Mutations in an antibody Fv designed against a HigA-like antitoxin

The target was a HigA-like antitoxin from Gammaproteobacteria.

Target sequence: MISRHPGGIIRRRYLEPLKLTMTDLAEAMGVSLSSVSRVVNEKAELTSEMALRLSHVIGGTPEMWVGLQTAYSLEKAKAEFSAEGLKRLNPALGEEAAA

Starting Fv, numbered sequentially along each chain: VH: EVQLVQSGAEVKKPGESLKISCKGSGYNSSFELIGWVRQMPGKGLEWMGDILLGLDLQYYSEKFKVQVTISADKSISTAYLQWSSLKASDTAMYYCARMDIGTGFGFDYWGQGTLVTVSS VL: DIVMTQTPLSLSVTPGQPASISCRSSQSLIYSNGEFLDHWYLQKPGQSPQLLIYEAKDKFEGVPDRFSGSGSGTDFTLKISRVEAEDVGVYYCMQDLEFPQTFGQGTKVEIK

In silico complex, binder last:
């Protein structure tokens, strides 16, 4: 399954079509260029506060932007995840999957 | 469940205007992208352009960007493809297709198609 | 734009026999998460296209097990292990890495 970081969507669907820079976006959002750059370049997560600012400036809802980030972060974590060595403490889940 | 229902077949003459629709249901809190795909008789699929509903922003194929207008009415979950002046060469099947650009599978749901026939 | 080139463009298959369709992209389709953004569609006669395979290898919901996808980089393959009459139609690959999304030319699959 594809999970896309919100930063790529901001770049390809907002900045590029309108010929706007990351500096323009940072000024509009009232945040540092570094903060915007890390998010747009997919180096940092879009935080809830950034999502509020972003939705005010370019549209969408904070819930939509946070939802995109959550899906991306979870899929990325799943790709690297192993349950090896974890224990199940809830008896409804059955015995430990593996050692 | 996502469903896309397109407006009915059209028979038009060259020079007439036309606006066809693609009504979606089952959309939710995702970033829904509605793309328009042309299929000329006996030919393959051509992406024409799309609209990202959450931001009301369109992209067009260079081939189509001066020939058609893509728009949407979010209040009724409907995207539109529009010509100001049809040509006989616009005779084709037109599909709309949906993509959730955040967590989707590419174009995973397609409308039934709208056949547009342009002839004298 | 990324060009998607399919081979063969036409394929005639005896029922129950395997079929294989190739798709080559003009540049790598790798995304930052390590997946390849190649998708496969089937358009049955008189119908809309339907998604079969996404991210090169994963079957979409409801797709029979006889369909499989593979590949990496610029080279992708759709296989049908045992072709059935209902598999007749035109198969398209599509790249989803960069806008604009682009389709291959299509591969028409017919029954002998």

All structures and binding outcomes described here were computed, and none was measured in an assay.

The first mutant combined heavy Gly102Leu with light Tyr31Phe and ranked far lower than the starting design. In that parent, heavy Gly102 in CDR-H3 formed a backbone hydrogen bond with target Arg4, and light Tyr31 in CDR-L1 lay against the same arginine. The mutant could not be placed reliably on the target, so its contacts were unknown.

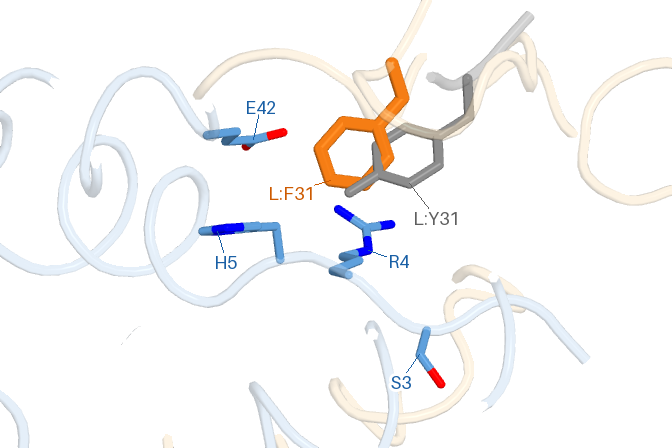
Light Tyr31Phe is shown near target Ser3, Arg4 and Glu42, with the old side chain gray, the new one orange and target residues blue. Throughout, dashed lines are the polar contacts of just the one model drawn; some don't hold up in repeat predictions, and the text doesn't count them.

Light Tyr31Phe alone also came out far behind in the prediction. Removing the hydroxyl from the ring beside target Arg4 was enough to harm this parent, but no dependable model of the complex emerged to explain why.

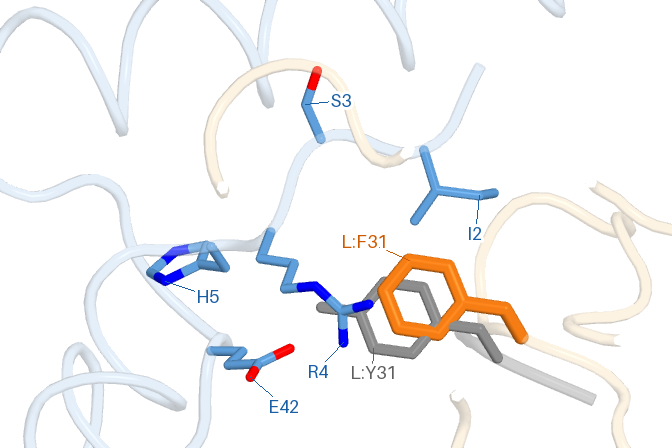
Light Tyr31Phe is shown with target Ile2, Ser3, Arg4, His5 and Glu42.

Heavy Leu55Val, in CDR-H2, was predicted to be deleterious. The leucine had rested against target Gly59. The shorter valine may have failed to reach that surface, although the mutant's placement was too uncertain to tell.

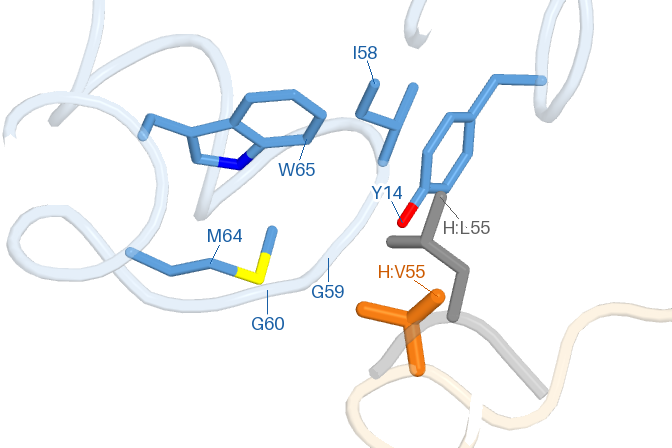
Heavy Leu55Val is shown with target Tyr14, Gly59 and Met64.

Heavy Leu52Trp was predicted to stabilize the complex and became the new parent. Whereas this CDR-H2 leucine had only grazed target Arg13, the tryptophan packed against target Ile9, Arg13 and Trp65. Heavy Phe31 also gained contact with target Ile9, and heavy Leu55 with target Tyr14 and Ile58. The broad indole probably covered this largely hydrophobic patch well enough to outweigh the loss of salt bridges from heavy Asp50 to target Arg13 and from light Asp96 to target Arg4.

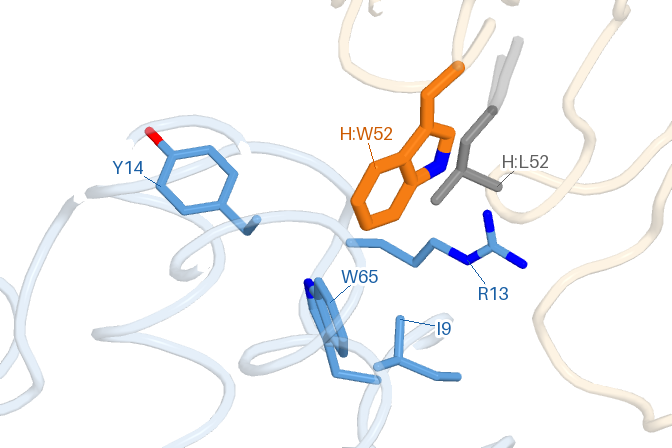
Heavy Leu52Trp is shown with target Ile9, Arg13, Tyr14 and Trp65.

Heavy Leu33Trp with heavy Ile101Glu was predicted to be neutral and was not kept. Heavy Trp33 packed against target Arg13, which the leucine had scarcely reached. Heavy Glu101 retained the isoleucine's packing with target Ile9 and Arg13 and added salt bridges to target Arg4, Arg12 and Arg13. These gains may have been offset by the cost of burying a charge, or by heavy Thr103 and Phe105 losing contact with target Ile2.

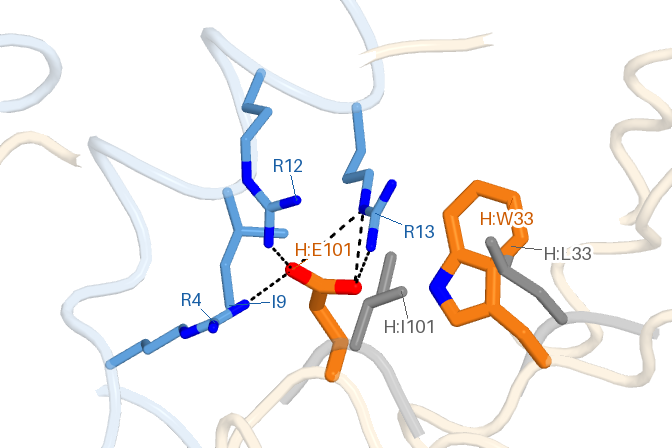
Heavy Leu33Trp and Ile101Glu are shown with target Arg4, Ile9, Arg12 and Arg13.

Light Ser32Arg ranked about level with the parent, which was retained. The serine's hydrogen bond to target Glu42 gave way to one from the arginine to target Tyr72, while heavy Thr103 and Phe105 no longer packed against target Ile2. Exchanging polar partners apparently brought no net benefit.

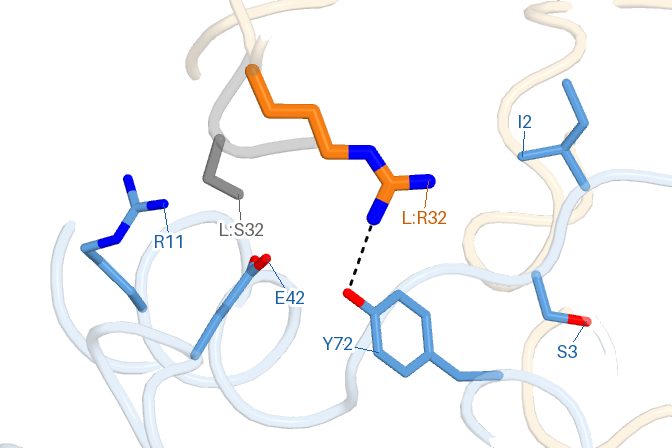
Light Ser32Arg is shown with target Arg11, Glu42 and Tyr72.

Light Ser32Thr left the prediction essentially unchanged and was set aside. Threonine preserved the hydrogen bond to target Glu42, and its extra methyl group seemed to add little.

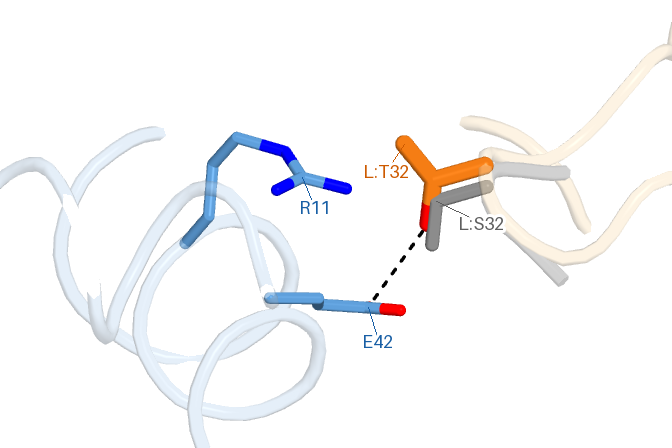
Light Ser32Thr is shown with target Arg11 and Glu42.

The mutant carrying heavy Phe31Tyr and light Ser32Phe was predicted to bind more tightly and became the parent. In CDR-H1, heavy Tyr31 kept the phenylalanine's contacts with target Met64 and Leu68 but exchanged target Ile9 and Trp65 for Ile2. Light Phe32 replaced the hydrogen bond to target Glu42 with packing against target Arg11 and Glu42, whose aliphatic stems can support a ring. Elsewhere, heavy Leu55 reached target Met64 and heavy Tyr59 took over from heavy Ile101 against target Arg13, while heavy Thr103 lost target Ile2. Neither mutation was tested alone, so the gain could not be apportioned.

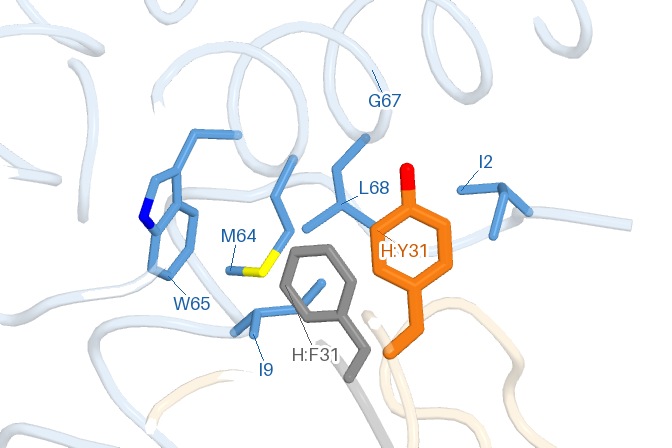
Heavy Phe31Tyr is shown with target Ile2, Ile9, Met64, Trp65 and Leu68.

Heavy Gly102Gln with light Tyr31Val was predicted to destabilize the complex severely. Heavy Gly102 had formed backbone hydrogen bonds with target Ser3 and Arg4, whereas the glutamine bonded to the backbone of target Gly67. Light Tyr31 had packed against target Arg4 and Arg12 and hydrogen-bonded to target Glu42, whereas the valine met target Ile2. The Fv shifted, and despite some new contacts, heavy Leu55 lost target Tyr14 and heavy Tyr59 lost target Leu18 and its hydrogen bond to target Arg13. Either mutation could have driven the rearrangement.

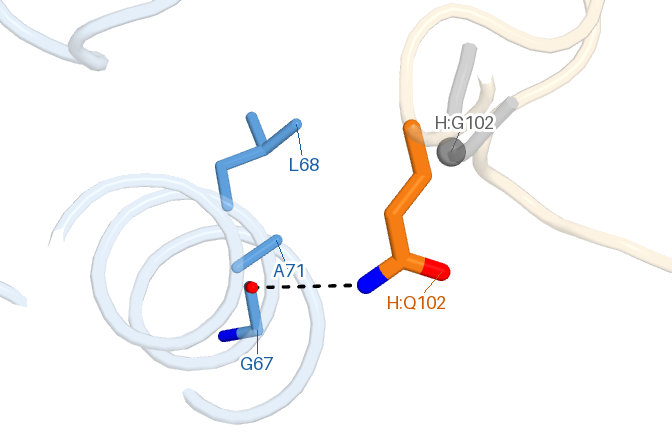
Heavy Gly102Gln is shown with target Gly67, Leu68 and Ala71, with the parent overlaid on the new pose.

Heavy Thr103Glu was predicted to be neutral and was not carried forward. The threonine had only brushed target Met1, Ser3 and Arg4, and the glutamate stayed similarly peripheral to target Ile2 and Arg4. It formed no salt bridge, which may explain why the charge did not help.

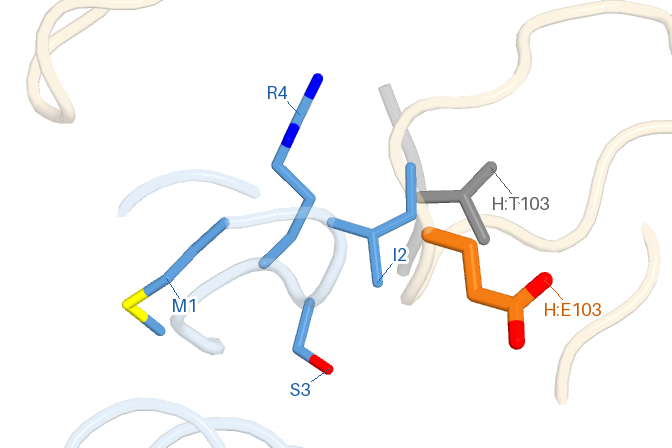
Heavy Thr103Glu is shown with target Met1, Ile2, Ser3 and Arg4.

Light Phe32Arg with light Leu97Arg came out about even in the prediction, leaving the parent in place. Light Arg32 formed a salt bridge with target Glu42 and a hydrogen bond to the backbone of target Asn41, but gave up the ring's packing against target Arg11. Light Arg97 replaced a backbone hydrogen bond to target Arg12 with a salt bridge to target Glu16. Repulsion between light Arg32 and nearby target Arg11 and Lys43 may have helped cancel the gains.

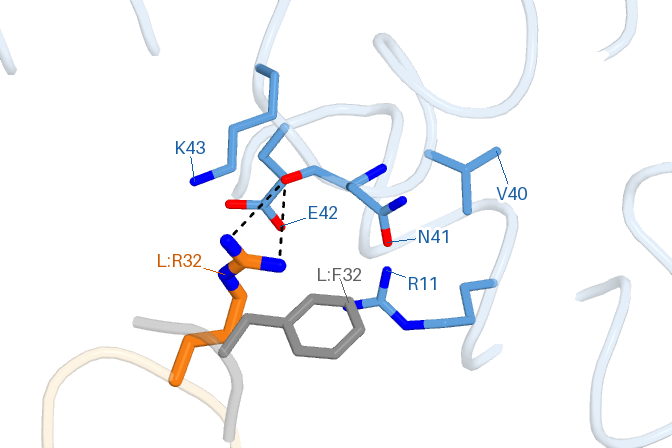
Light Phe32Arg is shown with target Arg11, Asn41, Glu42 and Lys43.

Heavy Gly102Ile was predicted to be strongly deleterious. The isoleucine kept the backbone bond with target Arg4 and reached target Leu68, but the bond with target Ser3 disappeared, as did packing between heavy Ile101 and target Ile9. A bulky side chain probably hindered the close approach of the two backbones.

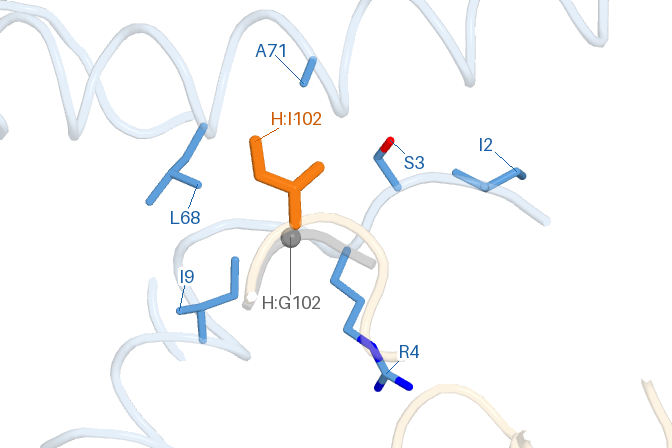
Heavy Gly102Ile is shown with target Ser3, Arg4, Ile9 and Leu68.

Heavy Thr103Pro ranked far below the parent. Unlike the loosely engaged threonine, proline packed against target Arg12 and made a backbone hydrogen bond to target Arg4. However, light Tyr31 lost target Arg12 and heavy Tyr59 lost target Leu18. The rigid ring may have distorted the loop beside heavy Gly102.

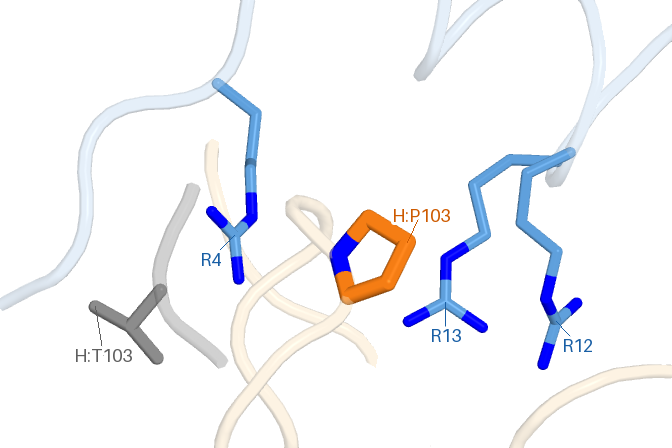
Heavy Thr103Pro is shown with target Arg4, Arg12 and Arg13, with the parent overlaid on the new pose.

The heavy Gly102Asn mutant was predicted to bind more weakly. Like isoleucine, asparagine kept the backbone bond with target Arg4 and touched target Leu68 but lost the bond with target Ser3. The penalty was smaller, yet its recurrence with a polar residue suggested that glycine's small size or flexibility was what mattered.

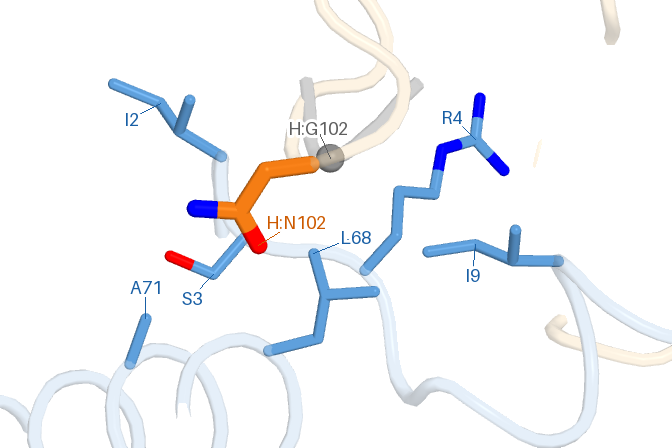
Heavy Gly102Asn is shown with target Ser3, Arg4, Ile9 and Leu68.

Light Tyr31Phe, introduced into the current parent, came out ahead in the prediction and was kept. The ring gave up target Arg4 and the hydrogen bond to target Glu42, retained target Arg12, and settled against target Gly8 and Arg11. Light Phe32 also reached target Gly8, and heavy Thr103 gained a backbone hydrogen bond to target Ser3, although light Glu98 approached the like charge of target Glu16. The same mutation had ranked far lower in the starting design, so its benefit evidently depended on the intervening mutations, perhaps because light Phe32 now let adjacent rings cover the helix together.

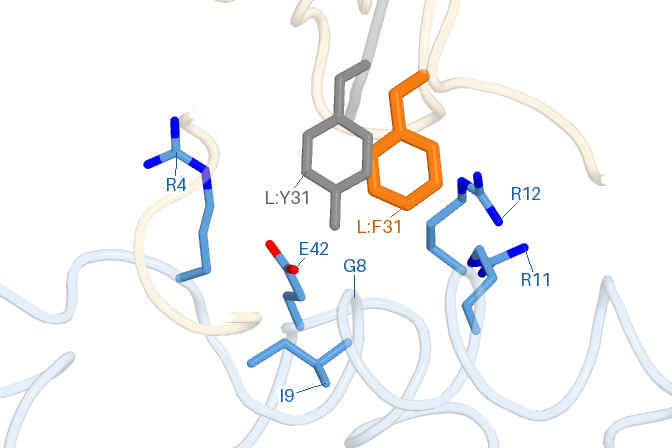
Light Tyr31Phe is shown with target Arg4, Gly8, Arg11, Arg12 and Glu42.

The best design carried heavy Phe31Tyr and Leu52Trp with light Tyr31Phe and Ser32Phe. It ranked far higher than the starting design, and its interface was modelled with confidence.

Final sequence: VH: EVQLVQSGAEVKKPGESLKISCKGSGYNSSYELIGWVRQMPGKGLEWMGDIWLGLDLQYYSEKFKVQVTISADKSISTAYLQWSSLKASDTAMYYCARMDIGTGFGFDYWGQGTLVTVSS VL: DIVMTQTPLSLSVTPGQPASISCRSSQSLIFFNGEFLDHWYLQKPGQSPQLLIYEAKDKFEGVPDRFSGSGSGTDFTLKISRVEAEDVGVYYCMQDLEFPQTFGQGTKVEIK

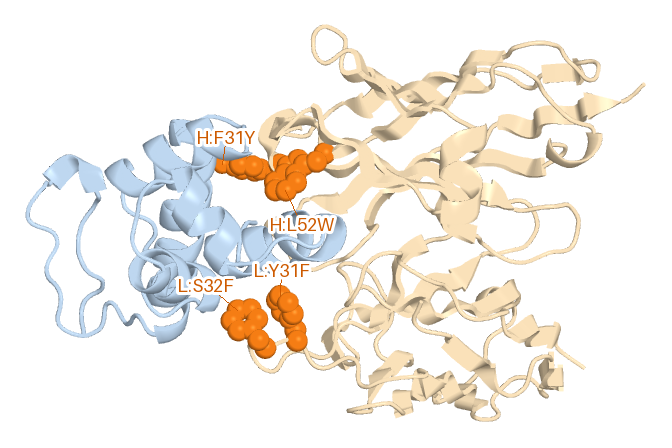
The final complex is shown with the target pale blue, the Fv pale orange and the mutated side chains as orange spheres.

Overall, the predictions favored aromatic and hydrophobic packing on the target's helices. Tryptophan at heavy position 52 covered target Ile9, Arg13 and Trp65, supported by heavy Tyr31 against target Met64 and Leu68, heavy Leu55 and Leu57 against target Tyr14, and heavy Tyr59 against target Pro17 and Leu18. Phenylalanines at light positions 31 and 32 suited the surface around target Gly8 and Arg11, though the former helped only with the other retained mutations present. Glycine at heavy position 102 allowed backbone pairing with target Ser3 and Arg4. Acidic residues complemented the arginines in the final model, with light Glu35 and Glu55 meeting target Arg4 and light Asp96 meeting target Arg12 and Arg13, but mutants that introduced new charges gave no net gain. The predictions disfavored adding a side chain at heavy position 102, placing proline at heavy position 103, and shortening heavy Leu55 to valine.